Recognition of a COQ10 START domain by a helical minibinder

A site that mixes exposed hydrocarbon with polar and charged groups poses a double problem: a partner must cover the oily surface without stranding the polar groups away from water. Such a site, formed from helix, strand and loop, was presented by the coenzyme Q-binding protein COQ10 START domain-containing protein of unclassified Gammaproteobacteria.

Target sequence: MLKNINTKKIVPYSSIQMFELVDNIEDYPKFLPWCVKSFIHSRTNIEVEASLIVGFRGIDKTFSTKNILNKPKKIEIQLLEGPFRSLSGDWTFRDIVNSQSEIELNLSFESSVGPLNHVFENFFEQITKTQVLAFVKRANHLYG

Starting binder, 86 residues: SNFFKQIREFINMLRDEIKELQKQKKNGGDRASVRRSRRELAALIYAALIFLLSLEANDPDDDDEEEIDEMLDELAELAEELEKVQ

Structure prediction before any mutation:
């Protein structure tokens, strides 16, 4: 079953500022507490392949993404390798008045586990909210 | 506190599912099915780790921080137990 979650936030920064923040994957270990390390394998103006290492107490797991860039409006994310079955998503960035923008994280994943699905869906929504807030906090540090 | 109760229940359900998966492997269960279940449980464990680490970074009070640390320890243990299942 395909599940969809989205989270929106208005920030006092432009879509270009927020796009560049999200696209700067090498910066992730500085502000995402789960991200021990990040690697860029390839980058063009329209495509990035990267790996992120999720780590805690000597356990870690690598997941790899392919990001399709439509600067400054959108970053599409596809999982290439990792523990998540069929995770994909996108960030969108839309300028609004007074040098503000609306950022939105949309995630889609395929869930096949019965009783755990119900608990996980609420959990996953909160995960996306915490990740959006982490990027907003980073934006405040960089641009505020 | 309601989130912590839900997360604790989720961890308990993960533990039970890992035990069931270990039993399936021991009883000669279908290898493709075991591998698929292992992959799905790993995803749930790491999603929970990402969430709890993110919550901890948001400066919880001392009691919440201790409970989050305990749950992180439990998830790390479950991740190790799941690695033993092929």

All structures and binding effects described here were predicted by computation, and none was measured. Each step introduced mutations into the best binder so far, called the current lead, and they were carried forward only if predicted binding improved.

1. When leucine 72 to phenylalanine and alanine 76 to valine were introduced into the starting binder, predicted binding weakened. Both original residues, on helix 3, had rested against target Phe56. Their larger replacements left it, Phe72 meeting target Arg57 and Val76 only grazing target Ile59, which suggested that the added bulk fitted poorly beside this strand.

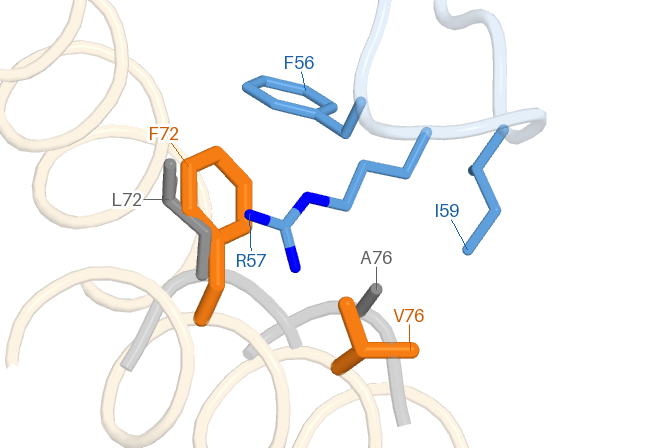
Leucine 72 to phenylalanine and alanine 76 to valine, with old side chains gray, new ones orange, and target Phe56, Arg57 and Ile59 blue. These views use one predicted model apiece and draw its polar contacts as dashes; the text follows the consensus of the predictions, so the two can differ.

2. The combination of methionine 13 to valine, tyrosine 46 to leucine and leucine 53 to phenylalanine was predicted to be strongly unfavorable. On helix 1, Val13 no longer reached target Pro115. On helix 2, Leu46 gave up target Asp60 and Lys61 while gaining Phe63, and Phe53 lost target Phe56. Any of these losses could have contributed.

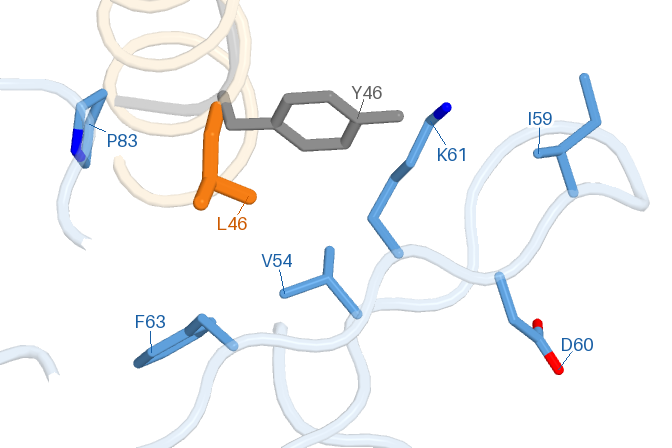
Tyrosine 46 to leucine, near target Val54, Asp60, Lys61 and Phe63.

3. If leucine 44 to isoleucine, leucine 49 to glutamine and isoleucine 50 to valine were introduced, binding was expected to weaken greatly. Along helix 2, Ile44 exchanged target Leu116 for Phe124, the shorter Val50 lost target Val54, and Gln49 lay against target Phe56. Poorer hydrophobic coverage was a plausible cause.

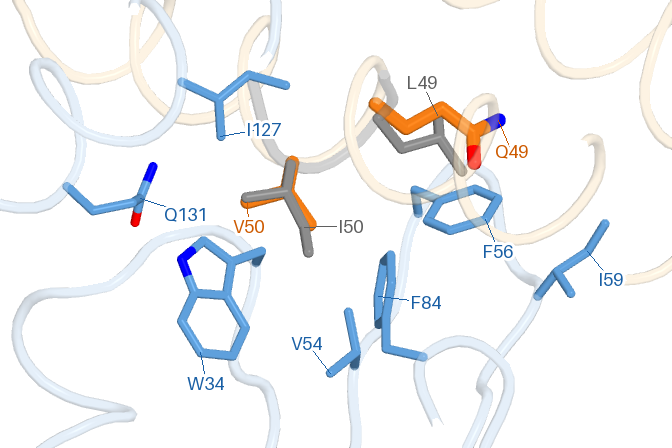
Isoleucine 50 to valine and leucine 49 to glutamine, near target Trp34, Val54 and Phe56.

4. When alanine 42 to methionine and alanine 57 to phenylalanine were introduced into helix 2, computed binding weakened. Met42 reached target Lys61, and Phe57 added target Phe31 and Lys137, including a backbone hydrogen bond to the lysine. Although binder Ala76 left target Phe56, the contacts mostly grew and did not explain the result.

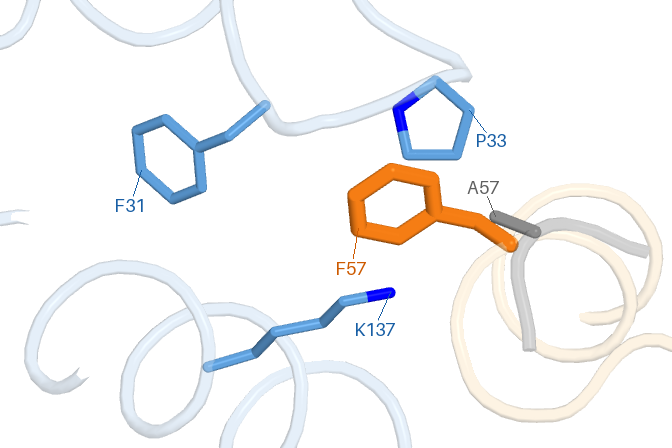
Alanine 57 to phenylalanine, near target Phe31, Pro33 and Lys137.

5. Together, phenylalanine 3 to asparagine, alanine 57 to asparagine and alanine 76 to tryptophan were predicted to be unfavorable. Asn57 gained a backbone hydrogen bond to target Lys137, and Trp76 added target Ile59. On helix 1, however, Asn3 scarcely reached target Gln126, while binder Phe10 and Met13 lost target Leu116 and Pro115, respectively. That loosening may have outweighed the gains.

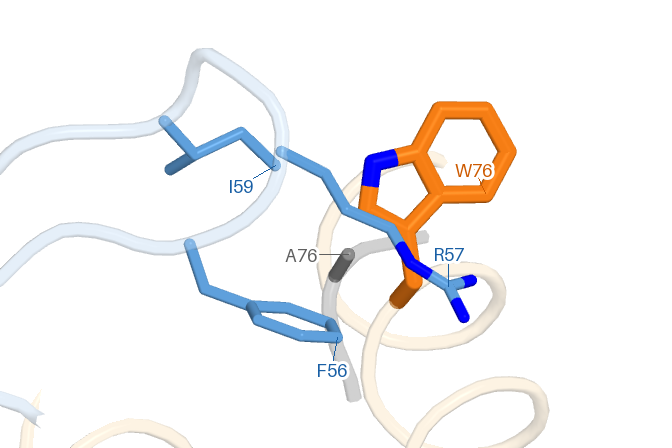
Alanine 76 to tryptophan, near target Phe56, Arg57 and Ile59.

6. If phenylalanine 10 to isoleucine and alanine 48 to leucine were introduced, binding was expected to stay about the same. Ile10 kept target Val119 and Phe123 but lost Leu116 and Phe120. Leu48 met target Phe123 as alanine had, and its greater surface perhaps compensated.

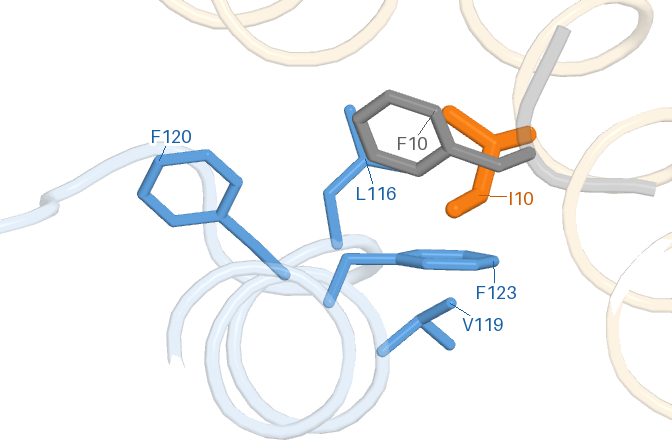
Phenylalanine 10 to isoleucine, near target Leu116, Val119, Phe120 and Phe123.

7. When tyrosine 46 to glutamate, alanine 76 to glycine and glutamate 80 to glutamine were introduced, predicted binding fell sharply. Glu46 kept target Lys61 but lost Val54 and Asp60, and a carboxylate probably suited neither that hydrocarbon nor that acid. Gly76 only brushed target Phe56 and may have destabilized helix 3, while binder position 80 remained peripheral.

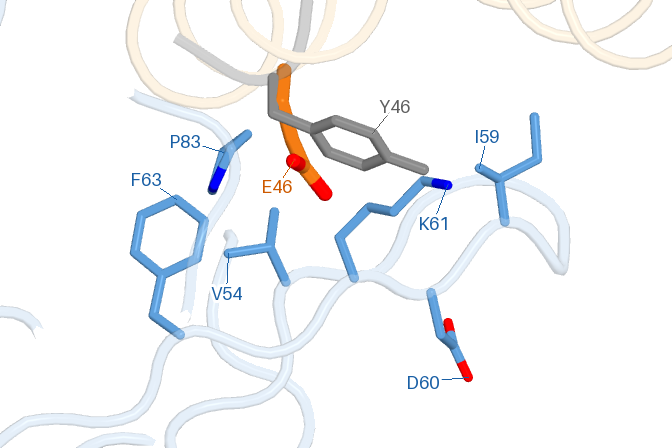
Tyrosine 46 to glutamate, near target Val54, Asp60 and Lys61.

8. The set of phenylalanine 10 to leucine, tyrosine 46 to serine and leucine 49 to lysine was computed to be highly unfavorable. The complex could not be modelled reliably, so the new contacts were unknown. Removing two interface rings and placing a charge near target Phe56 and Ile59 were possible causes.

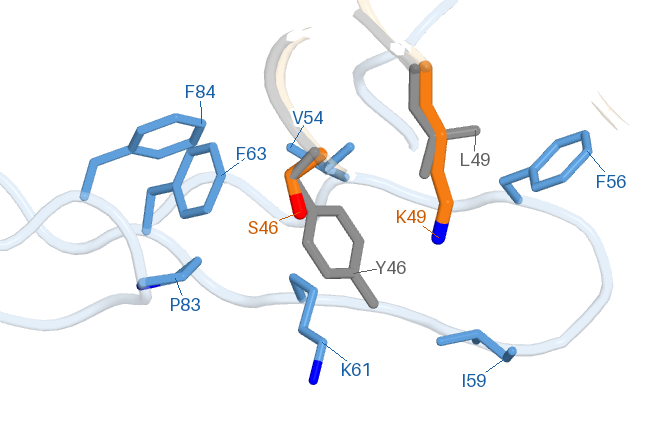
Tyrosine 46 to serine and leucine 49 to lysine, with target Val54, Phe56, Ile59 and Lys61.

9. If phenylalanine 3 to leucine and leucine 44 to tyrosine were introduced, binding was expected to improve. Leu3 preserved the contact with target Gln126. Tyr44 still covered target Leu116 and Phe120, and now also touched and hydrogen-bonded to Asn117. A ring with a polar tip seemed well matched to this edge of the hydrophobic patch, although neither mutation was tested alone. This variant became the current lead.

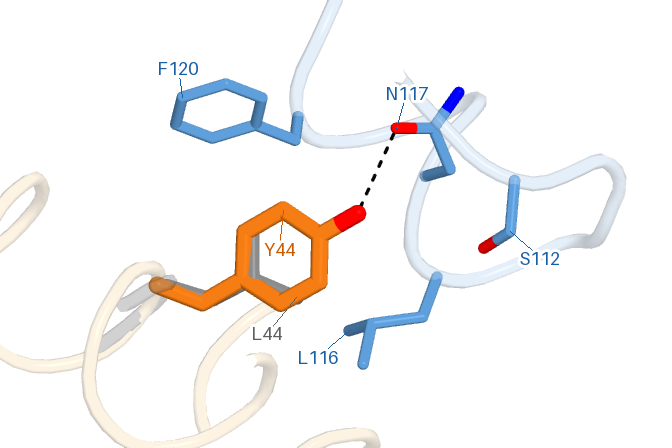
Leucine 44 to tyrosine, near target Leu116, Asn117 and Phe120.

10. When phenylalanine 10 to tryptophan, alanine 57 to valine and alanine 79 to valine were introduced into the new lead, modelled binding weakened. The valines kept their respective target partners, Pro33 and Ile59. Trp10 lost target Leu116, and binder Tyr44 lost its hydrogen bond to target Asn117, so the larger ring may have disturbed their shared patch.

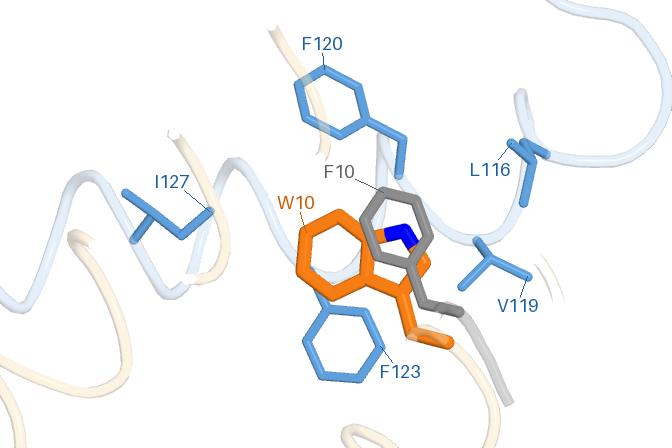
Phenylalanine 10 to tryptophan, near target Leu116, Val119, Phe120 and Phe123.

11. Jointly, leucine 3 to arginine, glutamine 6 to histidine and glutamate 83 to tryptophan were predicted to be unfavorable. Arg3 let go of target Gln126, and His6 stayed marginal. On helix 3, Trp83 forfeited the salt bridge to target Lys61 and found no stable partner, which perhaps accounted for part of the decline.

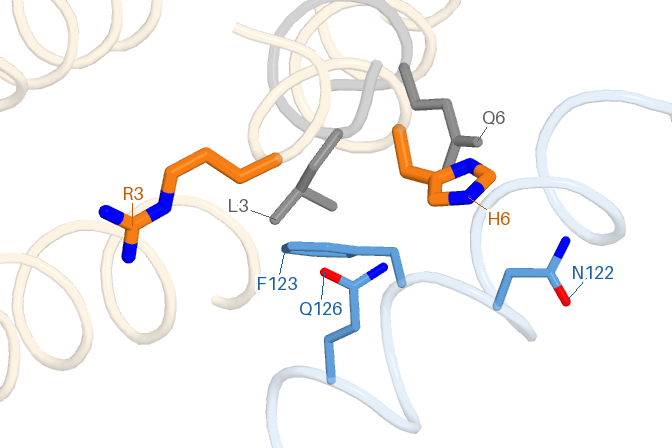
Glutamine 6 to histidine and leucine 3 to arginine, with target Asn122, Phe123 and Gln126.

12. If leucine 14 to lysine and tyrosine 44 to methionine were introduced, binding was expected to weaken. Both positions lost target Leu116. Met44 retained target Phe120 but, lacking a hydroxyl, made no hydrogen bond to Asn117. Uncovering the leucine and losing the polar link were both likely costs.

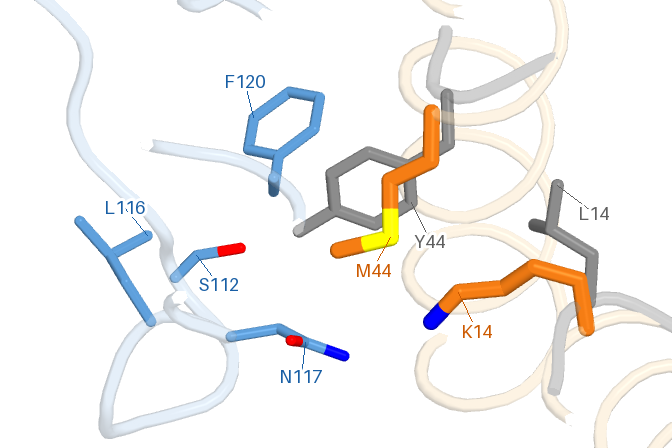
Tyrosine 44 to methionine and leucine 14 to lysine, with target Leu116, Asn117 and Phe120.

13. When leucine 3 to lysine and phenylalanine 51 to tyrosine were introduced, predicted binding was left essentially unchanged. Tyr51, on helix 2, covered the same target residues as before: Phe123, Gln126, Ile127 and Thr130. That partly polar surface apparently tolerated a hydroxyl. Lys3 lost target Gln126, suggesting that this contact mattered little.

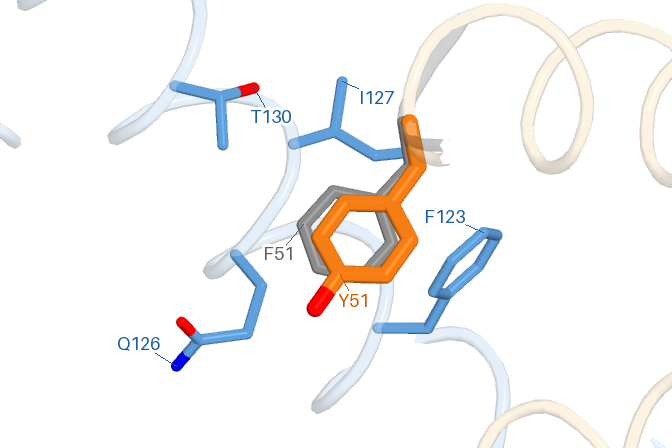
Phenylalanine 51 to tyrosine, near target Phe123, Gln126, Ile127 and Thr130.

14. The pairing of aspartate 73 to glutamate with glutamate 83 to aspartate was computed to be neutral. Glu73 maintained the salt bridge to target Arg57, whereas the shorter Asp83 hardly reached target Lys61. Either that second bridge contributed little, or a new one between binder Glu40 and target Arg85 offset its loss.

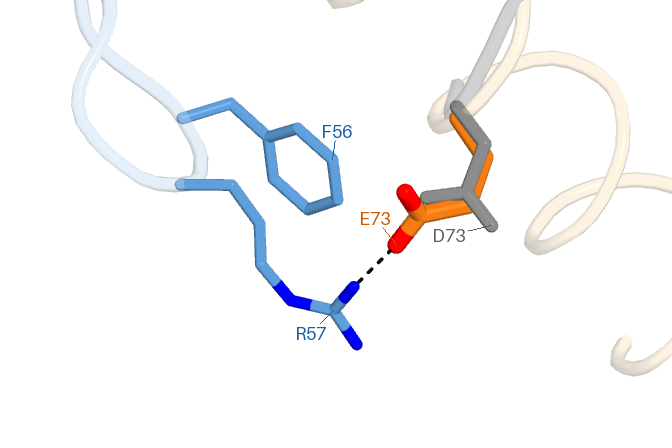
Aspartate 73 to glutamate, near target Phe56 and Arg57.

15. If leucine 49 to isoleucine and phenylalanine 51 to leucine were introduced, binding was expected to remain much the same. Ile49 still leaned on target Phe56, and Leu51 kept target Phe123, Gln126 and Ile127 while losing Thr130. An aromatic ring thus appeared dispensable at binder position 51.

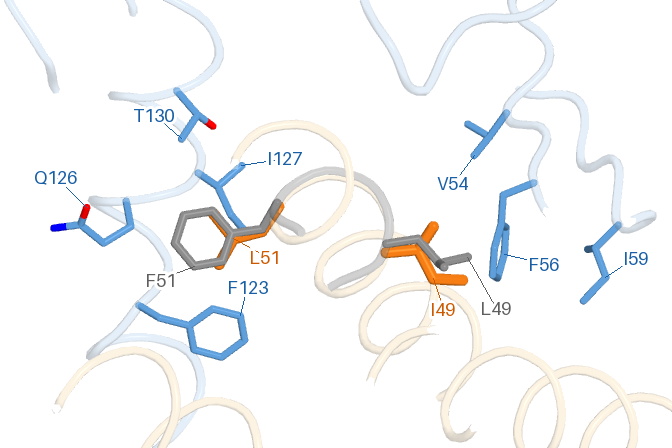
Phenylalanine 51 to leucine and leucine 49 to isoleucine, near target Phe56, Phe123, Gln126 and Ile127.

16. When alanine 42 to threonine, alanine 43 to glycine and leucine 49 to glycine were introduced, predicted binding improved. Thr42 gained target Lys61, while Gly43 largely withdrew from target Pro83 and Phe84, and Gly49 from target Phe56. Binder Tyr46 now reached target Phe56 and Ile59, and binder Asp69 formed a salt bridge with target Arg57. Smaller neighbors may have let the tyrosine settle against the strands, but no mutation could be credited alone. All three were kept.

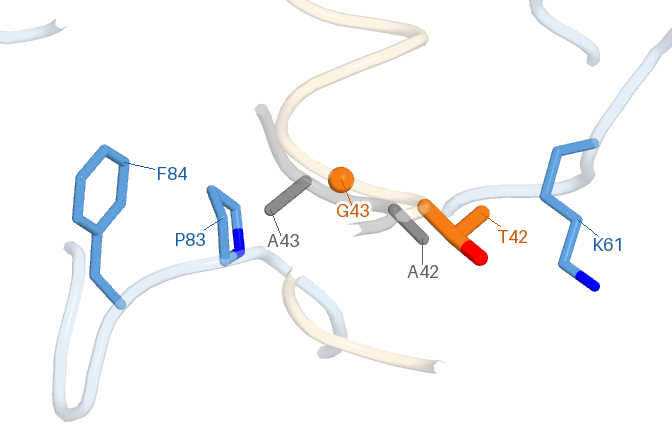
Alanine 43 to glycine and alanine 42 to threonine, near target Lys61, Pro83 and Phe84.

The best design overall combined the mutations of steps 9 and 16, and so carried Leu3, Thr42, Gly43, Tyr44 and Gly49. Its interface was modelled with confidence, and it was predicted to bind better than the starting binder.

Final sequence: SNLFKQIREFINMLRDEIKELQKQKKNGGDRASVRRSRRELTGYIYAAGIFLLSLEANDPDDDDEEEIDEMLDELAELAEELEKVQ

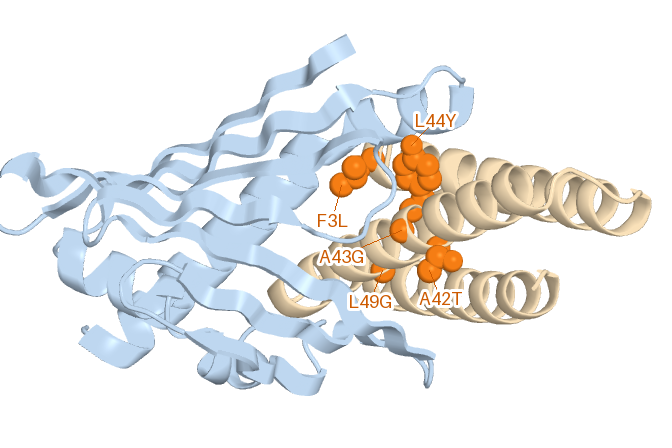
The final complex, with the target pale blue, the binder pale orange, and side chains that differ from the start as orange spheres.

The predictions favored an interface centered on binder helix 2, with tyrosines where hydrophobic surface met polar groups. Tyr44 covered target Phe84, Leu116 and Phe120 and hydrogen-bonded to Asn117. Tyr46 lay across the target strands and hydrogen-bonded to the backbone of Asp60. Every variant that replaced Tyr46 fared far worse, though always alongside other mutations, whereas small residues nearby at 42, 43 and 49 were favored as a group.

Around this center, the preferred binder kept hydrophobic side chains at 10, 13 and 14 against the target helix bearing Leu116, and at 50 and 53 against target Trp34. Binder position 51 accepted phenylalanine, tyrosine or leucine, while acids at 69, 73 and 83 complemented target Arg57 and Lys61. The predictions disfavored combinations that removed Tyr46, put isoleucine or methionine at binder position 44, placed a charge at 14, or enlarged the alanines at 57 and 76.